The target is a cold-shock protein from Alphaproteobacteria, possibly a single domain of it.

Target sequence: MALGTVKWFSTTKGYGFIRPDEGARDIFVHITALRRSGLAGLVEGERVEFELTQDSEGKASATSLRLLASAPQDKGAPDPSGD

Starting nanobody, numbered sequentially along the chain: QVQLQESGGGSVQAGGSLTLSCAASGYTPYIIGMGWFRQAPGKENEGVAAIKLFDGATTYADSVKGRFTISRDNAKDTVYLRMNSLKPEDTAIYYCASLEPSPDRDPEFAYWGQGTQVTVSS

The two are predicted to dock like this:
């Protein structure tokens, strides 16, 4: 599993890129990989955990993505254990 | 490594139809589109049609709208160009190309097939 920060994502284009915490290259992510991970899209600056998949040319893409707790955004989900 | 193989070219009389196929092998998950280009003798390479793999959206050159149709077989890594109402002006070598994304720039067609000849006689 790798960690990174969303560089940009476009639902119109159907893909985007993640800046990994380690490594020199931005990581491609296709919207189908997001949908398989239960996500509709990504927002620039979001923190993500993902699996790296590399092809024979060494180009990498992200799969099995999960959003980490993001300091800049609050989704407003209620705490089920409150009260 | 992505490899593209065109097929379906040949000779046909004006008003006829041909369907070109482009089979991709060595596919990687980061290919986001496929397109057809053509080069006639003495002319520059011209984009003919393209399809986005995400949503199936298509784009056509004005000179072929209403006559040509690009499509994709979702079960295979194969893209087709159906060419109807062919004209002598459509005579060219037709190339299949795959669209590769870039983190900092617009996508570019990075992988190209060897081309297939289409000849339309009057």
């Amino acid at each position: 599993m790798a960690l990174g920060t969303v560089k940009w994502f476009s639902t119109t284009k159907g893909y985007g890129f993640i800046r990994p915490d380690e490594g020199a290259r931005d990581i491609f992510v296709h919207i189908t990989a997001l949908r398989r991970s239960g996500l509709a899209g990504l927002v620039e600056g979001e923190r993500v955990e993902f699996e790296l998949t590399q092809d024979s040319e060494g180009k990498a893409s992200a799969t099995s993505l999960r959003l980490l707790a993001s300091a800049p955004q609050d989704k407003g989900a209620p705490d089920p254990s409150g009260d | 490594q992505v490899q593209l193989q065109e097929s379906g070219g040949g000779s046909v009389q004006a008003g006829g139809s041909l369907t070109l196929s482009c089979a991709a092998s060595g596919y990687t998950p980061y290919i986001i589109g496929m397109g057809w280009f053509r080069q006639a003798p003495g002319k520059e390479n011209e984009g003919v049609a393209a399809i986005k793999l995400f949503d199936g959206a298509t784009t056509y050159a004005d000179s072929v709208k209403g006559r040509f149709t690009i499509s994709r077989d979702n079960a295979k890594d194969t893209v087709y160009l159906r060419m109807n109402s062919l004209k002598p002006e459509d005579t060219a070598i037709y190339y299949c190309a795959s669209l590769e994304p870039s983190p900092d720039r617009d996508p570019e067609f990075a992988y190209w097939g060897q081309g297939t000849q289409v000849t339309v006689s009057s």

Every structure and outcome here was predicted by computer, and none was measured in an experiment.

Round 1 tried Tyr30His in the binder's CDR1, and the predicted strength of binding stayed about the same. Neither the starting design nor the variant could be placed reliably on the target, so there were no contacts to compare. The starting design remained the parent sequence, the best so far and the basis for the next mutation.

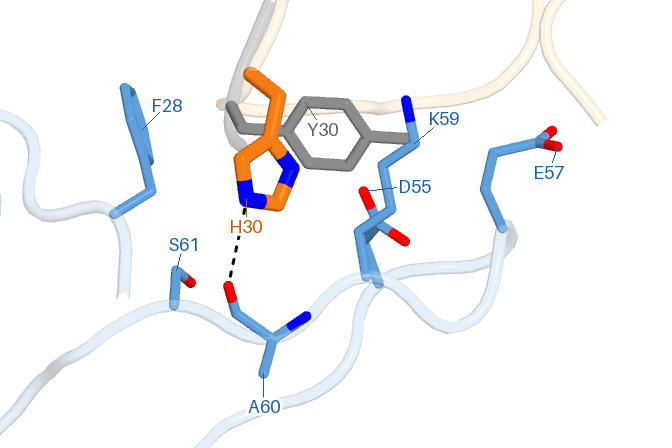
Tyr30His with target Phe28, Asp55 and Lys59, showing the old side chain in gray, the new one in orange and target residues in blue. Only one of the repeated predictions is pictured each time, with dashes for its possible hydrogen bonds; the text counts only contacts that most of the models share.

Round 2 made Tyr111His in CDR3, which was predicted to bind about as well as the parent sequence. The histidine formed a hydrogen bond to target Glu57, where the parent had offered no dependable pose. That brought no clear advantage, and Tyr111 stayed.

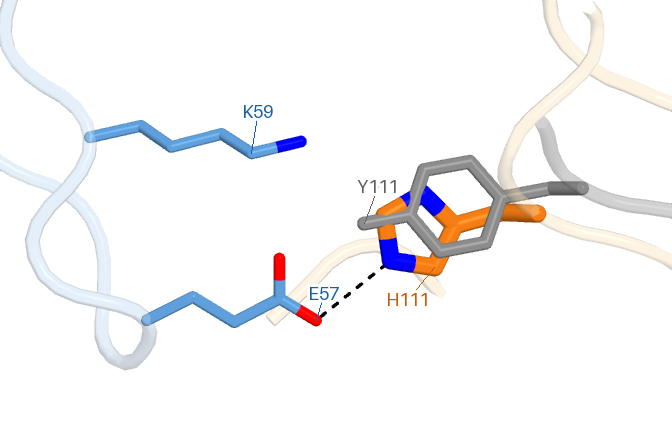
Tyr111His with target Glu57 and Lys59.

In round 3, Glu100Lys/Glu108Gly was predicted to destabilize the complex. Together these mutations removed negative charge from CDR3 and added a positive charge and a flexible glycine. The pose was uncertain both before and after, so contacts could not explain the loss. Both glutamates were retained.

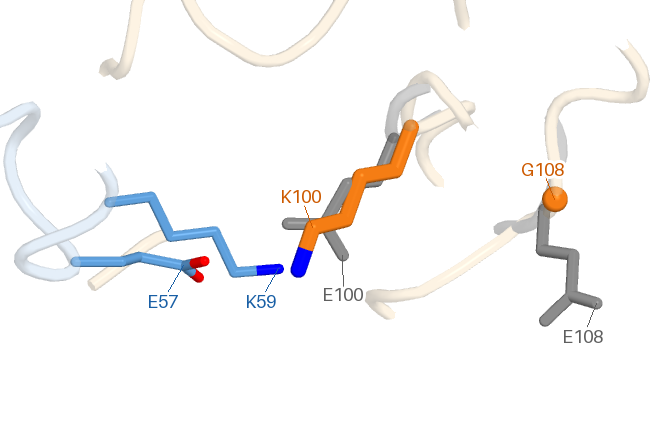
Glu100Lys/Glu108Gly with target Glu57 and Lys59.

Round 4 placed Gly26Tyr in CDR1, and this favored binding in the prediction. Glycine had no side chain to offer, whereas the tyrosine hydrogen-bonded to Ser56 in a target loop. The design now had a credible pose, perhaps because the long, hydroxyl-tipped side chain helped anchor it. This variant became the parent sequence.

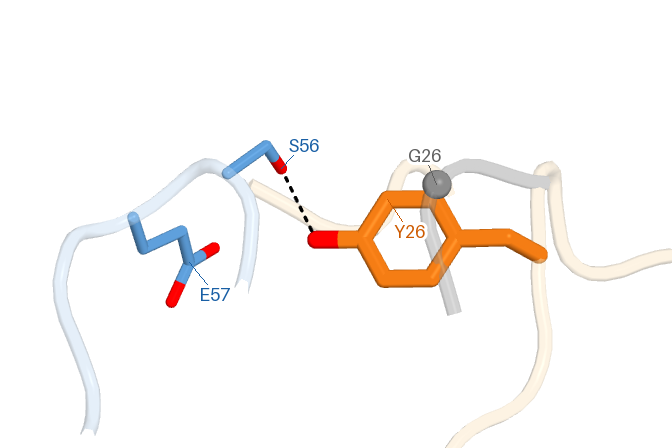
Gly26Tyr with target Ser56 and Glu57.

For Tyr26His/Ile32Leu, both in CDR1, predicted binding in round 5 was lower. In the parent, binder Tyr26 had bonded to target Ser56, and binder Ile32 had rested against target Tyr15 and Phe28. The variant no longer settled into a clear pose. Histidine's shorter reach or leucine's different branching could have been responsible, and neither mutation was kept.

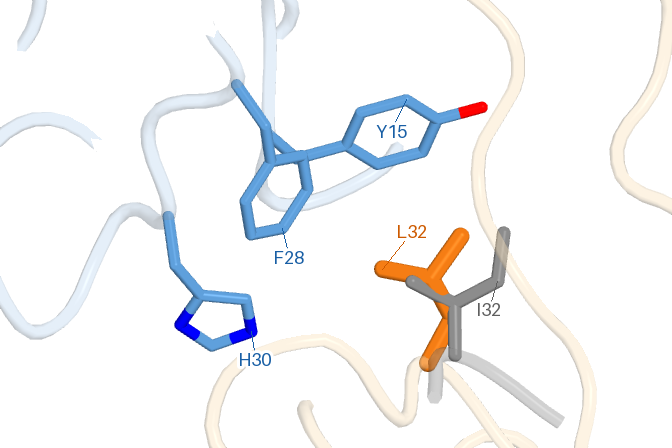
Ile32Leu with target Tyr15, Phe28 and His30.

Round 6 tested Pro103Trp in CDR3, and the predicted affinity dropped sharply. The proline had lain against target Phe17 and Asp26 while its backbone hydrogen-bonded to target Trp8. With tryptophan, no reliable pose remained. A compact ring that constrains the backbone probably suited this spot in a way that a bulky aromatic group could not. Pro103 stayed.

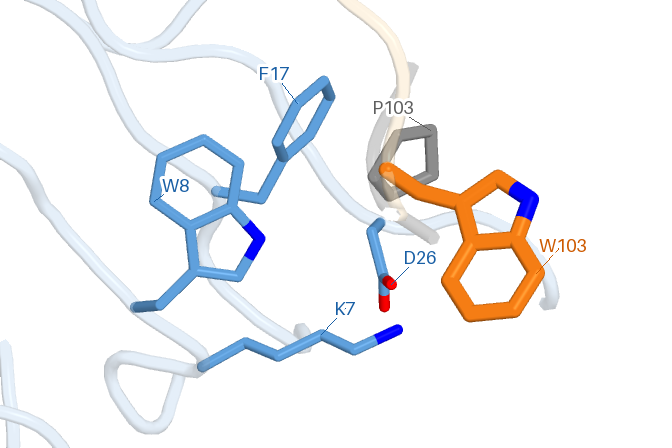
Pro103Trp with target Lys7, Trp8, Phe17 and Asp26.

With Tyr111Ser in round 7, the computed strength of binding was largely preserved. Binder Tyr111 had both packed against and hydrogen-bonded to target Glu57, while the small serine made no lasting contact. The bond from binder Tyr26 to target Ser56 also disappeared. Those particular interactions evidently counted for little here, and the parent sequence was unchanged.

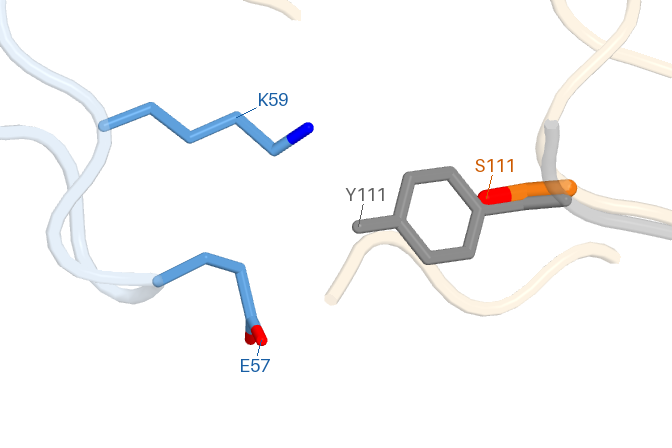
Tyr111Ser with target Glu57 and Lys59.

Round 8 introduced Tyr30Arg, which was expected to bind better than the parent sequence. Like the tyrosine, the arginine packed against target Phe28 and Lys59, but it added a hydrogen bond to the backbone of target Ala60. Its long stem could plausibly stand in for the ring while its tip reached a polar partner. This apparently outweighed the nearby positive charge of Lys59, and Arg30 was carried forward.

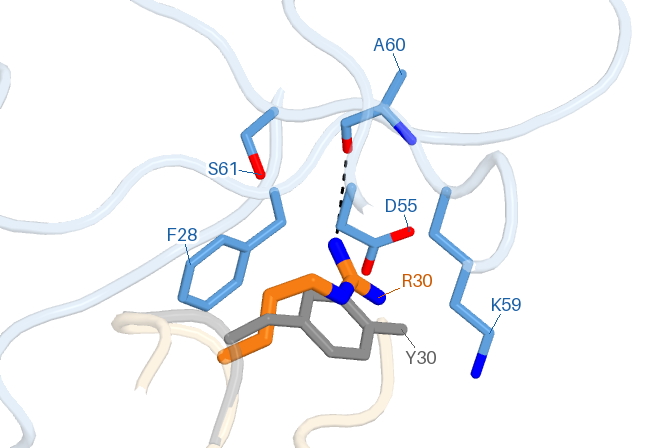
Tyr30Arg with target Phe28, Asp55, Lys59, Ala60 and Ser61.

In round 9, Pro29Leu in CDR1 made the modelled complex less stable. Both proline and leucine lay against target His30, although binder Gln1 lost its contact with target Glu57. The local contacts did little to explain the result, but proline may have helped hold the loop in shape. It was retained.

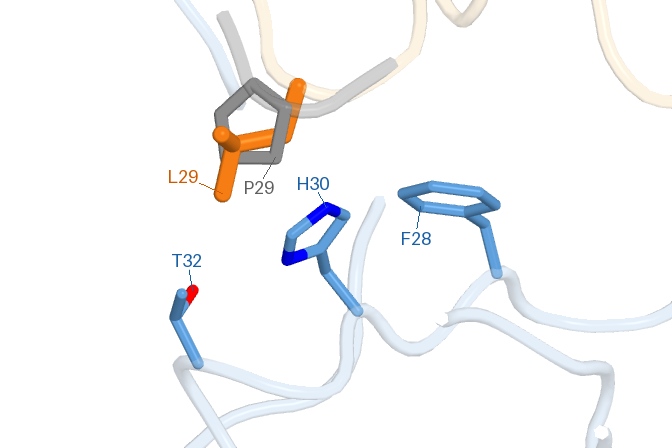
Pro29Leu with target Phe28, His30 and Thr32.

Round 10 combined Arg30Tyr/Arg105Pro, in CDR1 and CDR3, and the pair was predicted to disfavor binding. Tyrosine kept the packing on target Phe28 and Lys59 but gave up the bond to Ala60. At binder position 105, packing on target Trp8 gave way to a backbone hydrogen bond with target Lys13.

Elsewhere, binder Tyr26, Thr28 and Ile32 gained contacts with target Glu57, Asp55 and Phe28, respectively, while binder Gln1 left Glu57. The new contacts did not make up for the losses, and both arginines stayed.

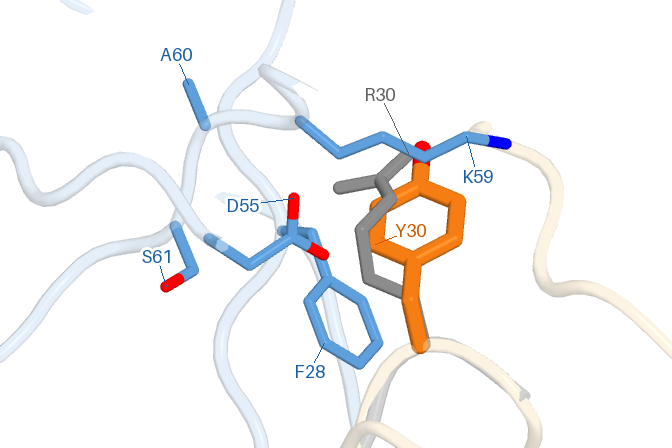
Arg30Tyr with target Phe28, Asp55, Lys59, Ala60 and Ser61.

For Arg105Pro alone, in round 11, computed binding was lower. The arginine had packed on target Trp8, whereas the proline only grazed target Lys13. Binder Tyr26 and Tyr111 gained packing on target Glu57, and Gln1 again lost it. This mutation was therefore costly even with Arg30 in place, possibly because it removed a long side chain from the tryptophan ring or bent the loop. It was dropped.

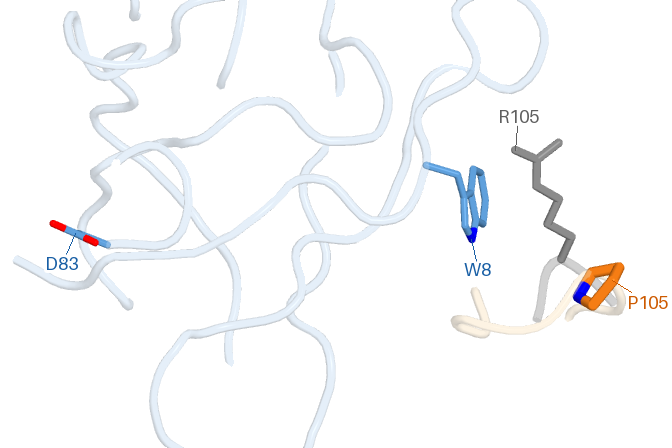
Arg105Pro with target Trp8 and Asp83.

Round 12 brought Pro29Gln/Pro103Ile, and the predicted affinity went far down. Binder Pro29 had touched target His30, and Pro103 had engaged target Trp8, Phe17 and Asp26. Without them the pose became uncertain. Replacing either proline had already been unfavorable, so both changes may have contributed, and neither was adopted.

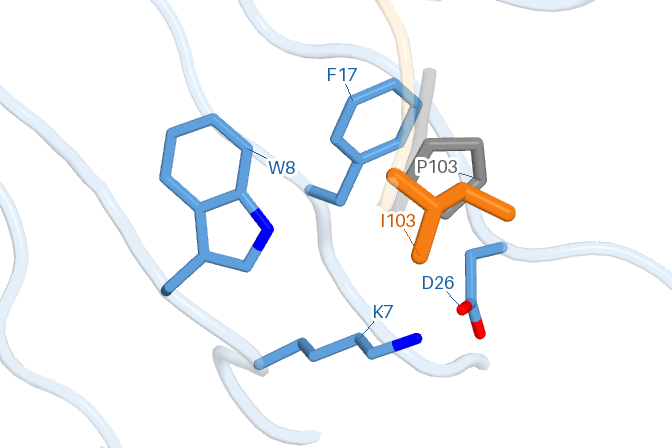
Pro103Ile with target Lys7, Trp8, Phe17 and Asp26.

With Pro101Asp/Ser102Thr in CDR3, round 13 saw the predicted strength of binding shrink greatly. Binder Pro101 had nestled against the aromatic rings of target Tyr15, Phe17 and Phe28, while Ser102 only brushed target Trp8 and Phe17. The variant had no dependable pose. A carboxylate would be a poor partner for that aromatic surface, though the threonine could have contributed too. The parent sequence stood.

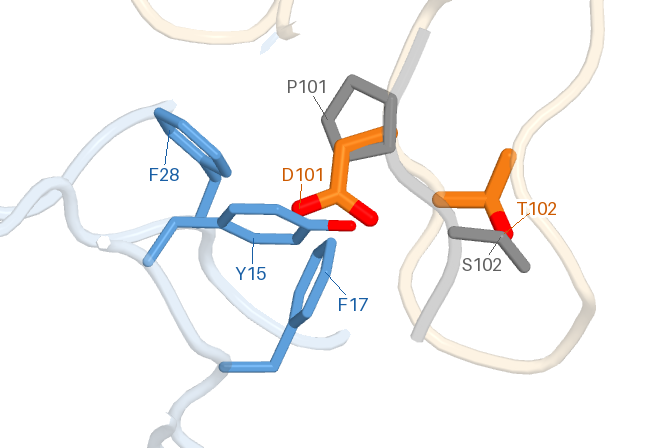
Pro101Asp/Ser102Thr laid onto the earlier design's pose, with target Tyr15, Phe17 and Phe28.

Round 14 tried Pro101Met/Arg105Met, which was predicted to bind far worse than the parent sequence. The mutations replaced the proline on the target's aromatic patch and the arginine on target Trp8, and the variant could not be placed with confidence. Methionine is hydrophobic, so a nonpolar side chain alone did not seem sufficient. Shape and rigidity may have mattered, although the two changes could not be separated. Neither was kept.

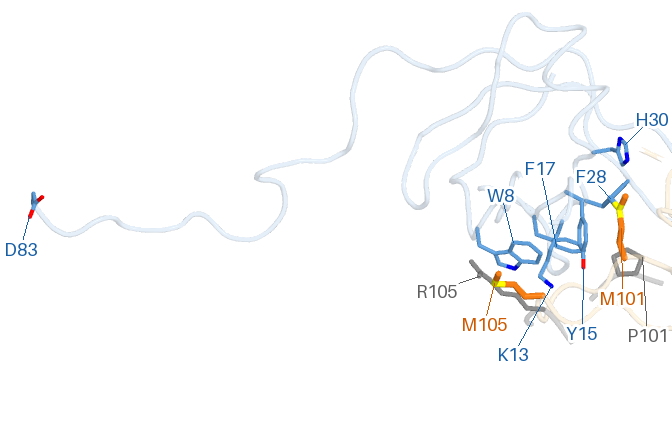
Pro101Met/Arg105Met with target Trp8, Lys13, Tyr15, Phe17 and Phe28.

In round 15, Tyr111Arg left the predicted stability of the complex about unchanged. The tyrosine's hydrogen bond to target Glu57 became a salt bridge, but the arginine also came close to the like charge of target Lys59. Attraction and repulsion may have offset each other, though histidine and serine had made little difference here either. Tyr111 remained.

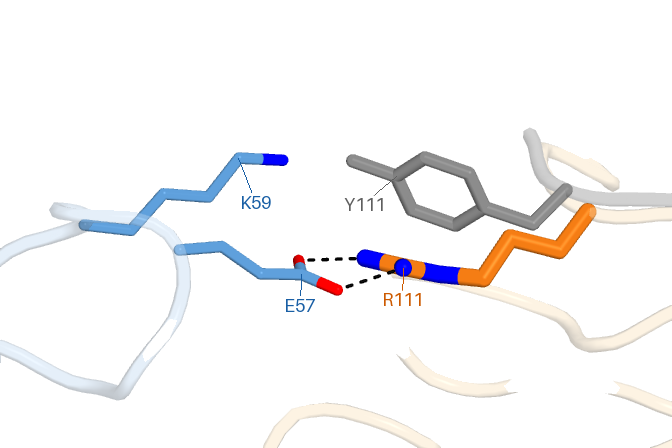
Tyr111Arg with target Glu57 and Lys59.

Round 16 put Phe54Trp/Glu100Trp into CDR2 and CDR3, and the pair favored binding in the model. Binder Phe54 had packed on target Gly14 and Ile31. The larger tryptophan kept those contacts, extended to target Lys13, His30, Thr32 and Arg35, and hydrogen-bonded to the backbone of target Thr11. Binder Glu100 had made no steady contact, whereas Trp100 lay against target Glu57.

Binder Arg30 also gained a salt bridge with target Asp55, and Tyr26 packed on target Ser56. Broader coverage and the removal of an acid from a position within reach of Glu57 were both plausible reasons, but neither mutation was tested alone. Both entered the parent sequence.

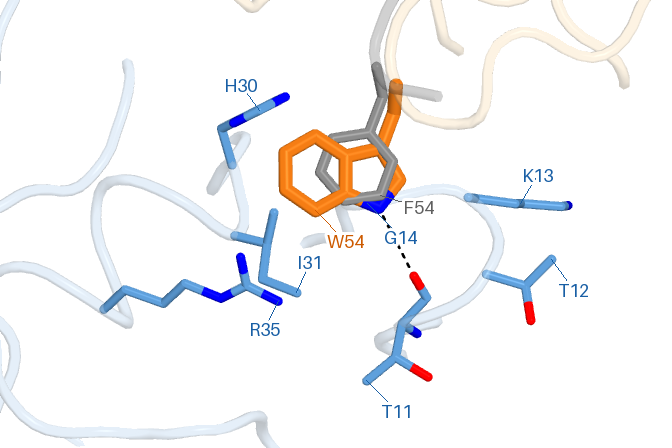
Phe54Trp with target Thr11, Lys13, Gly14, His30, Ile31 and Arg35.

For Pro103Gly in round 17, predicted binding was much lower. The backbone bond to target Trp8 and the packing on target Asp26 vanished, leaving only a faint touch on Phe17. Since both a large replacement and a tiny one had proved very costly, proline's particular fit and backbone restraint seemed to be what counted. It stayed.

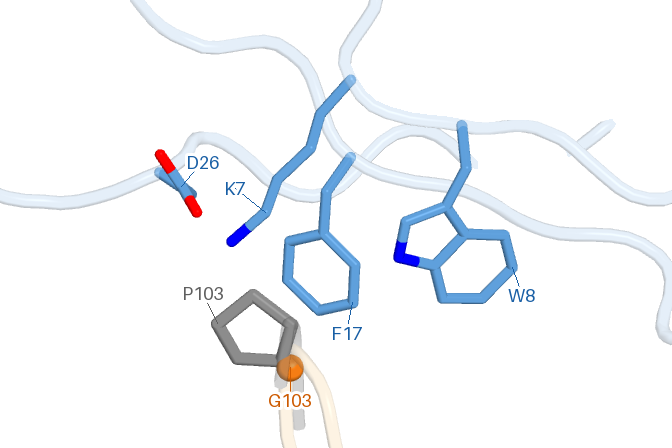
Pro103Gly with target Lys7, Trp8, Phe17 and Asp26.

Round 18 paired Asp55Glu/Ser102His, in the binder's CDR2 and CDR3, and the predicted affinity went up. Binder Asp55 had skimmed target Thr12, and the longer glutamate lightly touched Lys13 as well. His102, like the serine, made only glancing contact with target Trp8 and Phe17. Such slight contacts did not explain the gain or show which mutation produced it. Both were carried forward.

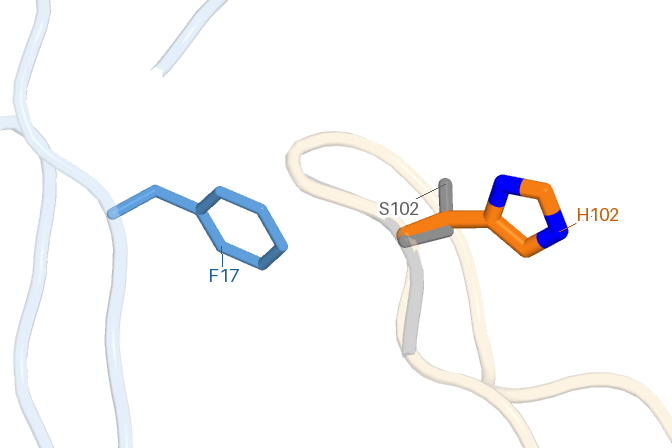
Ser102His with target Phe17.

Round 19 tested Tyr111Arg on this new parent sequence, and the expected strength of binding held about steady. The tyrosine had been only just in touch with target Glu57, and the arginine formed a salt bridge with it. This time there was no close approach to target Lys59, so repulsion seemed an unlikely explanation for the lack of gain. More probably, position 111 simply contributed little, and the tyrosine was kept.

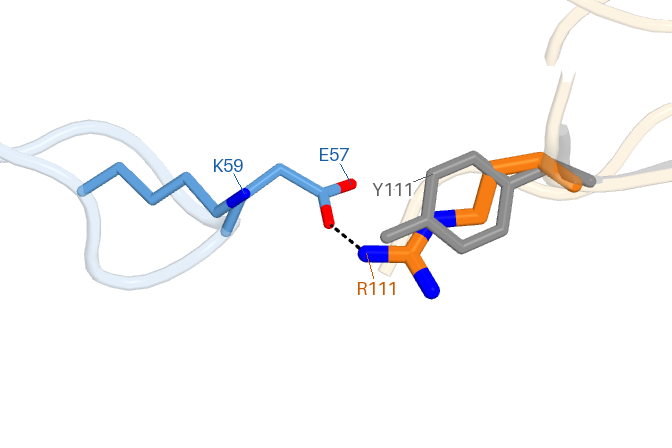
Tyr111Arg with target Glu57 and Lys59.

The best design overall was the one from round 18, carrying Gly26Tyr/Tyr30Arg/Phe54Trp/Asp55Glu/Glu100Trp/Ser102His. It had a confidently modelled interface and was predicted to bind far better than the starting nanobody.

Final sequence: QVQLQESGGGSVQAGGSLTLSCAASYYTPRIIGMGWFRQAPGKENEGVAAIKLWEGATTYADSVKGRFTISRDNAKDTVYLRMNSLKPEDTAIYYCASLWPHPDRDPEFAYWGQGTQVTVSS

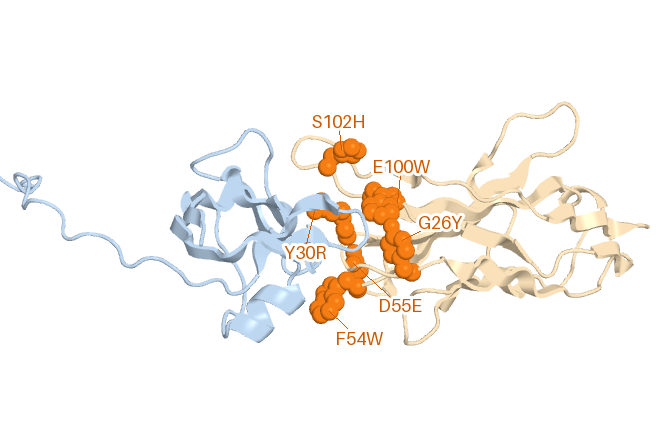
The whole final complex, with the target in pale blue, the binder in pale orange and the side chains that differ from the start as orange spheres.

Taken together, the predictions favored a binder that met the target's aromatic strands with compact, rigid residues. Binder Pro101 covered target Tyr15, Phe17 and Phe28, while Pro103 packed on Phe17 and Asp26 and bonded through its backbone to Trp8. Around them, binder Ile32 rested on target Tyr15, Pro29 on target His30, and Asp104 formed a salt bridge with target Lys7.

Beyond that core, the predictions favored long or large side chains. Arginine at binder position 30 combined packing on target Phe28 and Lys59 with polar bonds to Asp55, Ala60 and Ser61. Tyrosine at 26 packed on target Ser56 and hydrogen-bonded to Glu57, which also met binder Trp100 and the backbone of Val2. Tryptophan at 54 spread across target Gly14, His30 and the helical Ile31, Thr32 and Arg35. The tryptophans were favored as a pair, as were binder Glu55 and His102.

The predictions argued most strongly against replacing Pro103, and against the double mutations that removed Pro101. They also disfavored leucine at binder position 29 and proline in place of Arg105. At position 111, neither adding a salt bridge nor removing contact changed predicted binding much, so an attractive-looking interaction was not enough by itself to make a better design.